Student: A tyrosine on one of the target's helices is ringed by binder side chains. What are these proteins?

Tutor: The target is a DUF6378 domain-containing protein from Desulfovibrio, possibly just one domain, and its partner is a 90-residue minibinder. Every structure and binding effect we discuss is computed, not measured.

Student: The target sequence is: MNGTILNEALNLINAQRQDEYGPPSASFGRIAAMWGAYLGQPISCRDVACLMALLKLAREAHAHKEDNLVDAAGYIGLAGDLAACEVAQ

The starting binder, our first baseline, is: SNEDIILEEIKTASPEGRAVLESFMAMIQAKKAGDKKALKAAAKKTYKAAKKAKNKGDPKPSRDLYDAVNLFLGVQFGNPEYIYADDDDQ

Predicted starting complex, target first:
């Protein structure tokens, strides 16, 4: 056990904040709009981050893979940082 | 509305991202129509488009979209194979 899962998650979050692909809120905003439109109810960027963390934990419970725990921690960190992308602007 | 946001995203999306968004819109329309066959067909298109986008597109946003599609399809259709899908799904 390398005991550095939180450090690796922090590195992923920091790379995403300097994201060559745009800010995380834009990417999760797209997902939130997709899910919200299908479900007929508002979904926030924080909701997306939390649900993505749950996905990674479900995969880990099914079968261990190093990335699952790193990714889950990363999404939890993003959930803490993200503003709701549906809140009025 | 959320549908309006999706339509705006389609205007600026890469070809791969557009394919995901358009097929997902087809899922929404099939659900509204109560057309389960069309819904299943649109869901398969969405999964395939998301997988293609992950393989060709920018790694992080395309990976998030692929994972988000898999999560959504697994939950909505009660099929855990979507939840556990990874790079080695069939």
């Amino acid at each position: 056990m390398n005991g550095t899962i939180l450090n690796e998650a922090l590195n992923l979050i920091n790379a995403q904040r300097q994201d060559e692909y745009g800010p995380p809120s834009a990417s999760f905003g797209r997902i939130a709009a997709m899910w919200g439109a299908y479900l007929g109810q508002p979904i926030s960027c924080r909701d997306v981050a939390c649900l993505m963390a749950l996905l990674k934990l479900a995969r880990e419970a099914h079968a261990h893979k190093e990335d699952n725990l790193v990714d889950a921690a990363g999404y939890i960190g993003l959930a803490g940082d993200l503003a709701a992308c549906e809140v009025a602007q | 509305s959320n549908e309006d946001i999706i339509l705006e995203e389609i205007k600026t999306a890469s070809p791969e991202g557009r394919a995901v968004l358009e097929s997902f819109m087809a899922m929404i329309q099939a659900k509204k129509a109560g057309d389960k066959k069309a819904l299943k067909a649109a869901a398969k298109k969405t999964y395939k488009a998301a997988k293609k986008a992950k393989n060709k597109g920018d790694p992080k946003p395309s990976r998030d979209l692929y994972d988000a599609v898999n999560l959504f399809l697994g939950v909505q259709f009660g099929n855990p194979e979507y939840i556990y899908a990874d790079d080695d799904d069939q």

In the binder, Ile6 touches target Ala33 and Met34, and Tyr84 touches target His62. Do I6F and Y84D impair binding?

Tutor: No, predicted binding is left intact, and the baseline stays. Phe6 also reaches target Ala37, while Asp84 still meets His62. Both positions seem tolerant.

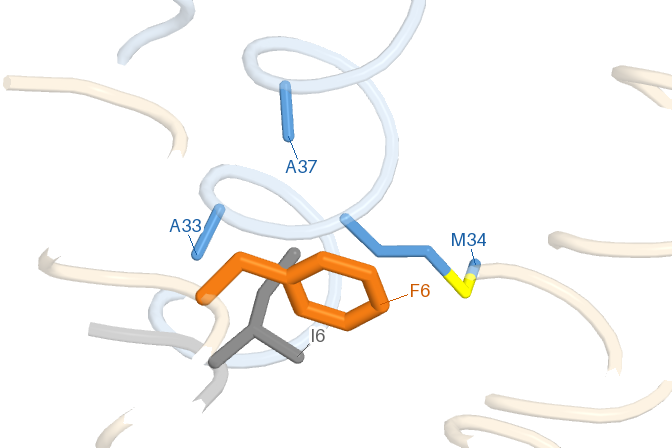
I6F beside target Ala33, Met34 and Ala37, with the old side chain gray, the new one orange and target residues blue. Dashes in these pictures mark polar contacts in a single prediction; the text goes by what most predictions agree on, which may be fewer bonds.

Student: Binder Asn2 lies against target Ala33, Gly36 and Ala37. Binder Asp67 touches target Met52 and Leu55 and forms salt bridges with Lys56 and Arg59. After N2D and D67E, how well does it bind?

Tutor: Probably about as well as before, so neither is kept. Asp2 has the same neighbors, and Glu67 loses Leu55 but preserves the charge pairing.

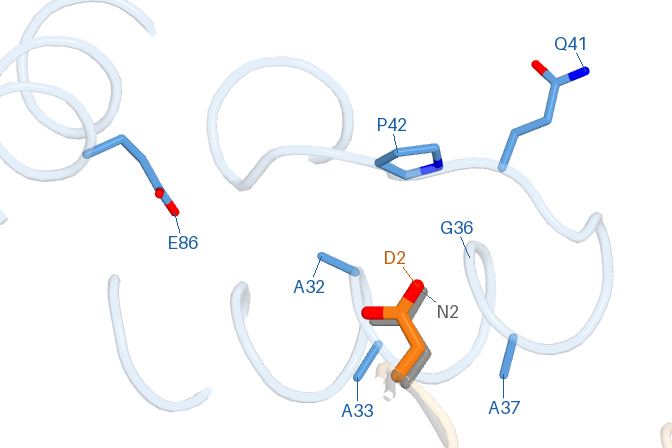
N2D near target Ala33, Gly36 and Ala37.

Student: Binder Ile5 touches target Ala33, and Phe24 touches target Met34 and that tyrosine, Tyr38. Do I5T and F24L give better affinity?

Tutor: No, poorer predicted affinity. Thr5 still meets Ala33, but Leu24 loses Tyr38. The missing ring may matter, though the changes aren't separated.

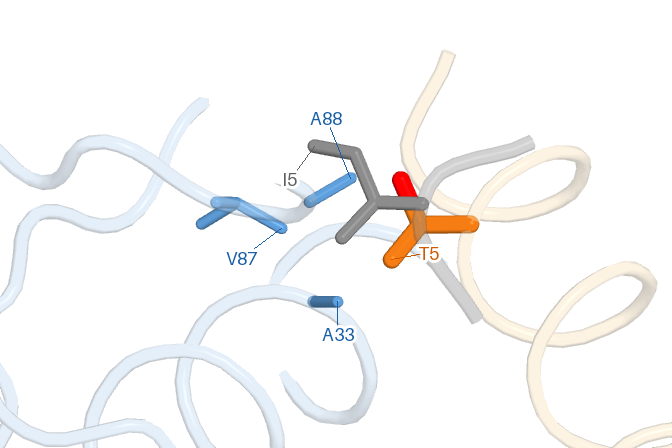
I5T near target Ala33, Val87 and Ala88.

Student: Binder Met27 also rests against Tyr38. Does M27Q impair binding when paired with I6V, beside target Ala33 and Met34?

Tutor: Yes, predicted binding is impaired. Val6 keeps its partners, but Gln27 only grazes Tyr38, and binder Leu39 loses that ring. Thinner nonpolar cover is a plausible cause.

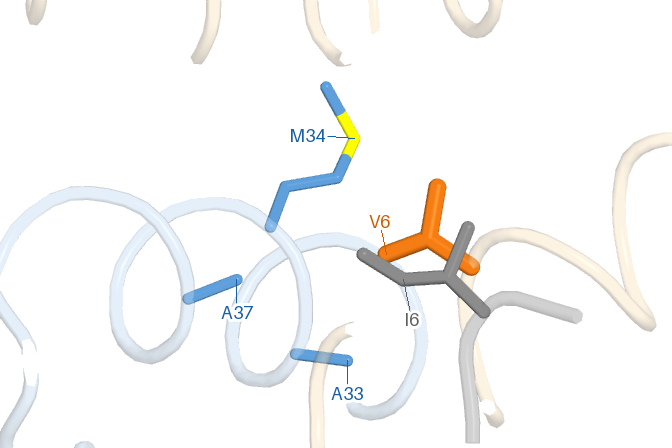
I6V beside target Ala33, Met34 and Ala37.

Student: Binder Ile28 touches target Ala37 and Tyr38, and Phe72 touches target Trp35, Tyr38 and Leu39. How does binding fare after I28V and F72L?

Tutor: It is probably better than before, and this variant becomes the baseline. Val28 keeps its contacts, and Leu72 loses only Leu39. Hydrogen bonds appear from binder Gln76 to Tyr38 and from binder Ala68's backbone to Trp35. Perhaps the smaller side chains let the helices settle together.

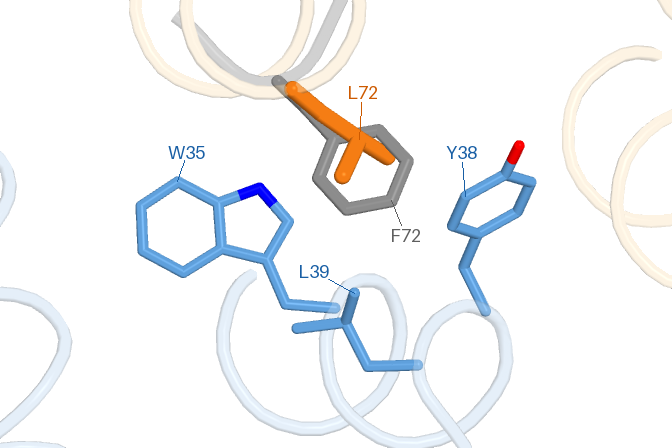
F72L beside target Trp35, Tyr38 and Leu39.

Student: Besides that bond, Ala68 touches target Ile31 and Trp35. Does A68L give better affinity, together with M27W next to Tyr38?

Tutor: No, the predicted affinity is poorer. Trp27 still meets Tyr38, but Leu68 trades Ile31 for target Met34 and loses the backbone bond. Either larger residue could be crowding the interface.

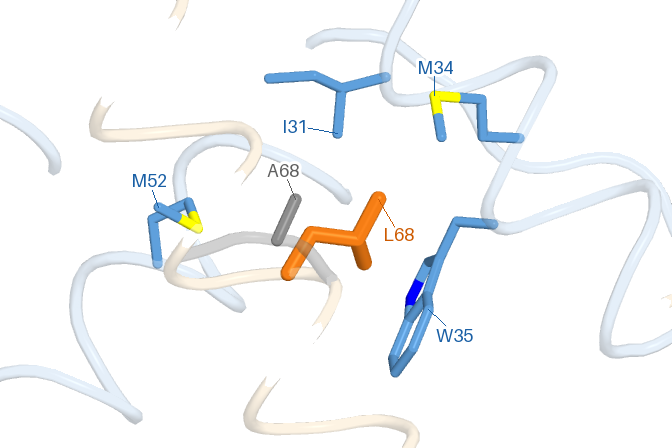
A68L among target Ile31, Met34, Trp35 and Met52.

Student: Ala68 and Leu72 both meet target Trp35. Do A68H and L72M impair binding?

Tutor: Yes, in the prediction. His68 hydrogen-bonds to Trp35 and reaches target Val48, Leu51 and Met52, while Met72 trades Tyr38 for Met34. Burying a polar ring among greasy side chains may cost more than it returns.

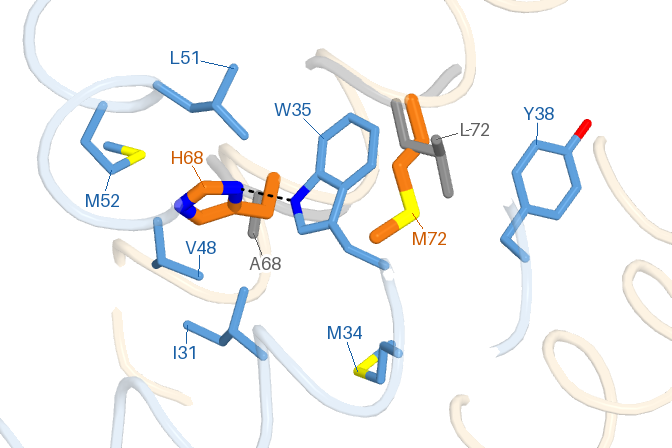
A68H and L72M around target Met34, Trp35, Tyr38 and Met52.

Student: Back to binder Asp67, with its salt bridges to target Lys56 and Arg59. How well does D67I bind?

Tutor: Probably better than before, and it is carried forward. Ile67 touches just target Met52, a good nonpolar match. Binder Asp87 now pairs with Lys56, and binder Arg63 with target Asp71. The charges seem to find other partners, sparing an acid at 67 from partial burial.

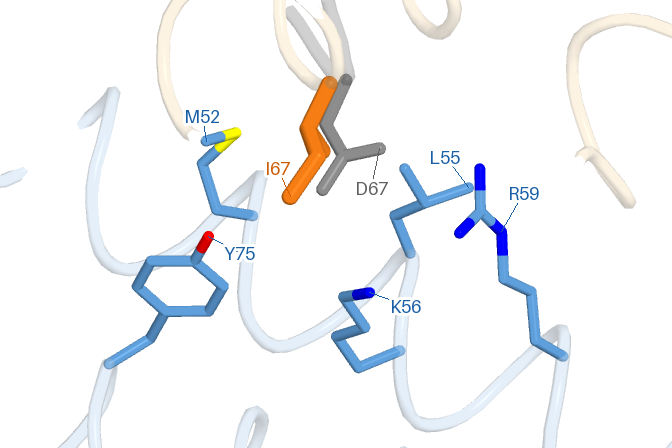
D67I near target Met52, Leu55, Lys56 and Arg59.

Student: Binder Lys31 and Leu39 both touch target Tyr38, and the lysine hydrogen-bonds to its backbone. Do K31W and L39D give better affinity?

Tutor: No, about equal predicted affinity, so the baseline stands. Both still touch Tyr38. Trp31 loses the hydrogen bond while Asp39 makes a new one, which may compensate.

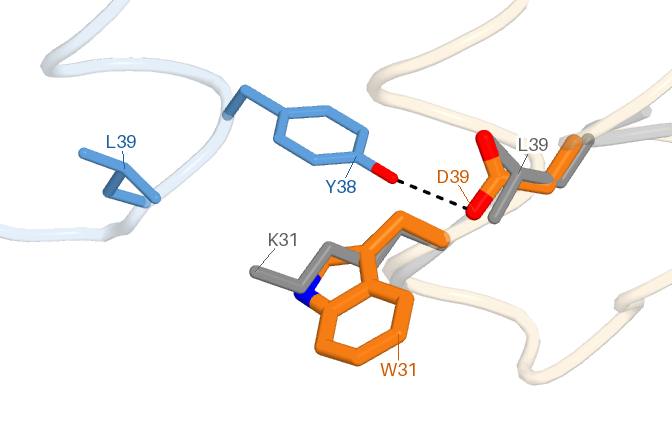
K31W and L39D beside target Tyr38 and Leu39.

Student: Does K31W impair binding if paired instead with I5R, where the isoleucine meets target Ala33?

Tutor: No, modelled binding is intact, and neither is adopted. Arg5 adds target Gly29. Trp31 again lacks the backbone bond, so that bond looks dispensable.

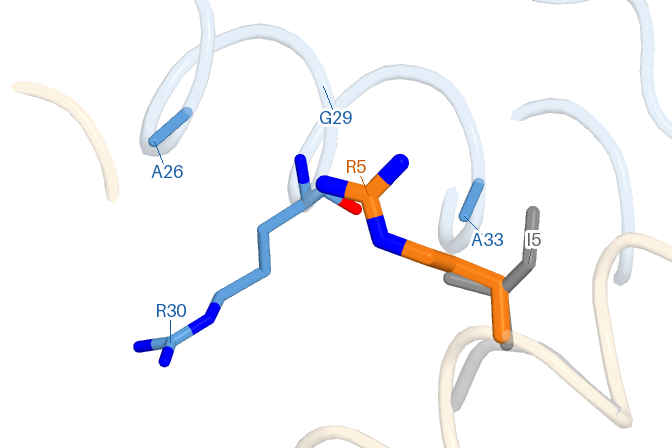
I5R near target Gly29, Arg30 and Ala33.

Student: In the binder's tail, Asp87 pairs with target Lys56 and Arg59, close to the like-charged Asp71. What is binding like after D87W?

Tutor: Probably far weaker than before. Trp87 lies against Arg59 but cannot balance its charge. Binder Asp88 takes over the salt bridges, yet binder Asp64 loses target Phe28 and Tyr75. The acid at 87 may hold this whole region in place.

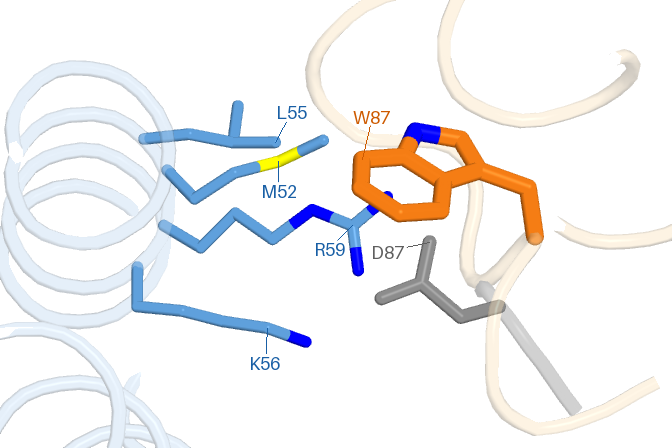
D87W near target Leu55, Lys56 and Arg59.

Student: Binder Leu65 touches target Met34. Does L65I give better affinity?

Tutor: No, the computed affinity is about equal, and leucine stays. Ile65 meets target Ile31 instead, apparently exchanging one nonpolar contact for another.

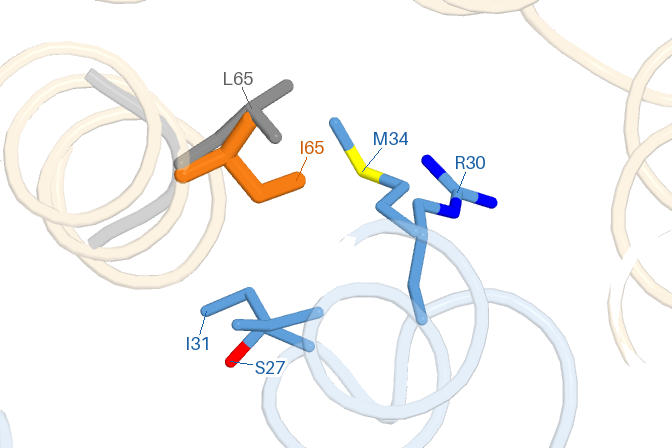
L65I near target Arg30, Ile31 and Met34.

Student: Does I5R alone, at the contact with target Ala33, impair binding?

Tutor: No, predicted binding holds, with no gain to keep. Arg5 touches Ala33 and Gly29, presumably using its nonpolar stem and leaving its charge in water.

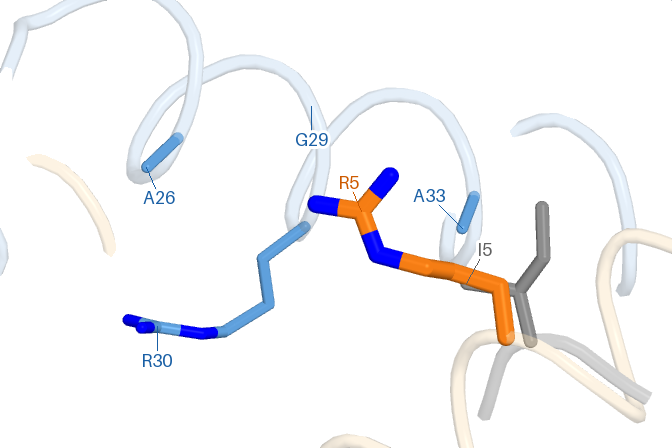
I5R beside target Ala26, Gly29, Arg30 and Ala33.

Student: Binder Glu9 forms a salt bridge with target Arg30. How well does the binder do with E9D plus L65I, next to target Met34?

Tutor: It probably binds about as well as the baseline, which stays. The shorter acid still reaches Arg30, and Ile65 again moves to Ile31, so the chemistry hardly differs.

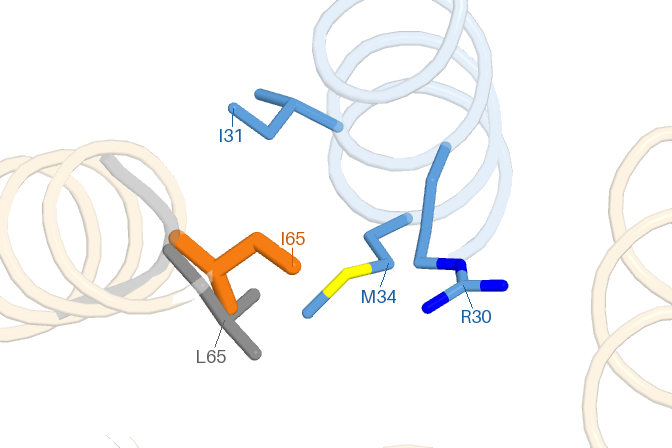
L65I beside target Arg30, Ile31 and Met34.

Student: In a binder loop, Pro61 only brushes target Ser27, and Ser62 has no lasting contact. Do P61F and S62D give better affinity?

Tutor: Yes, better predicted affinity, making this the baseline. Phe61 lies against target Arg30, Asp62 hydrogen-bonds to Ser27, and binder Lys60 gains a backbone bond with Arg30. Aromatic rings pair well with arginine, and losing proline may free the loop, but neither change can take sole credit.

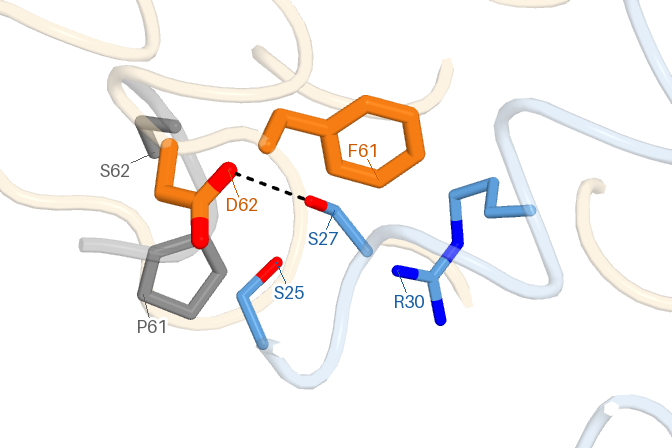
P61F and S62D near target Ser25, Ser27 and Arg30, with the old binder superimposed on the new pose.

Student: Binder Asp64 touches target Phe28 and hydrogen-bonds to Tyr75, while Leu65 now meets target Arg30, Ile31 and Met34. Do D64L and L65F impair binding?

Tutor: Yes, predicted binding is severely impaired. Leu64 touches Phe28, Ile31 and Tyr75 but cannot make the hydrogen bond. Phe65 keeps only Met34, which binder Ile6 and Leu21 lose. The missing bond, the bulky ring or both could be responsible.

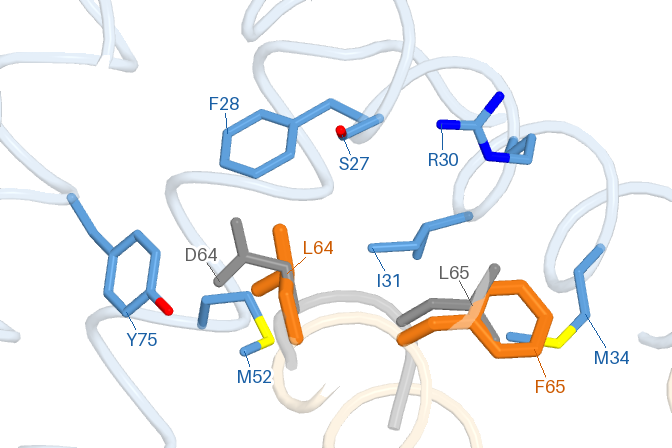
D64L and L65F among target Phe28, Ile31, Met34 and Tyr75.

Student: Binder Ile6 meets target Ala33 and Met34, and Ala68 sits against target Ile31, Trp35 and Met52. After I6A and A68I, how well does it bind?

Tutor: Probably far less well than before. Ala6 has no stable contact, and Ile68 keeps its neighbors but loses the backbone bond to Trp35. Every larger residue tried at 68 accompanies a predicted loss, suggesting tight space, though always alongside another change.

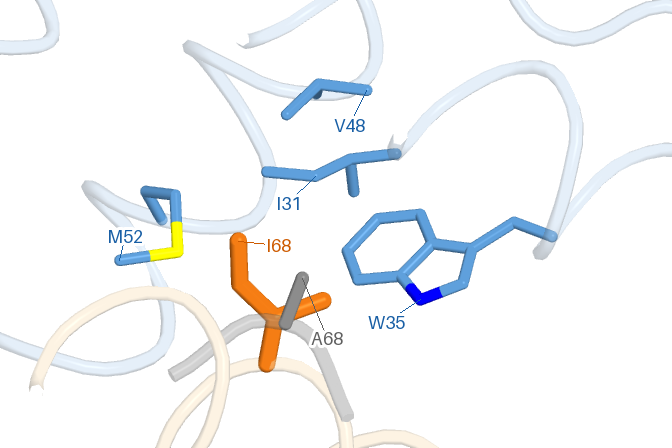
A68I among target Ile31, Trp35, Val48 and Met52.

Student: Which design is best overall?

Tutor: The one carrying I28V, P61F, S62D, D67I and F72L. Its modelled interface is confident, and it is predicted to bind far better than the start.

Its sequence is: SNEDIILEEIKTASPEGRAVLESFMAMVQAKKAGDKKALKAAAKKTYKAAKKAKNKGDPKFDRDLYIAVNLLLGVQFGNPEYIYADDDDQ

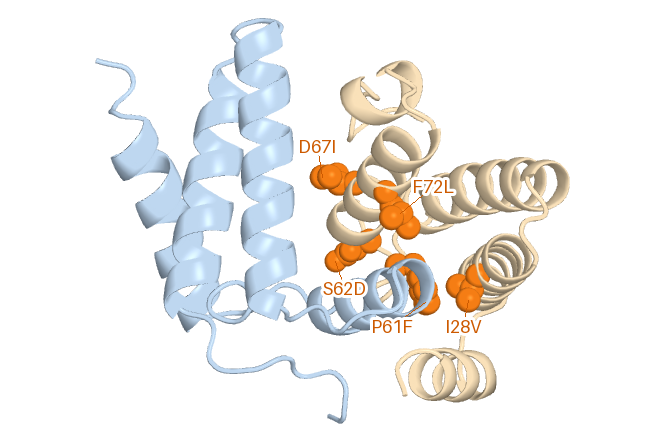
The final complex, with the target pale blue, the binder pale orange and side chains that differ from the start as orange spheres.

Student: So what does this target want from a binder?

Tutor: The predictions favor nonpolar cover over target Met34, Trp35 and Tyr38, with sizes carefully matched. That means isoleucine or phenylalanine at binder position 6, Phe24, Met27, the modest Val28 and Leu72, leucine or isoleucine at 65, and a small Ala68. Against target Met52, they favor isoleucine at 67 over an acid.

Around that patch, they favor binder Asp87 by target Lys56 and Arg59, Asp64 by target Tyr75, and the Phe61 and Asp62 pair by target Arg30 and Ser27. Binder positions 2, 5, 31, 39 and 84 look more forgiving.

They disfavor replacing Asp87 with a bulky, uncharged residue. Less certainly, since those changes come in pairs, they also disfavor enlarging 68, shrinking 6 or 24, and combining a greasy 64 with an aromatic 65.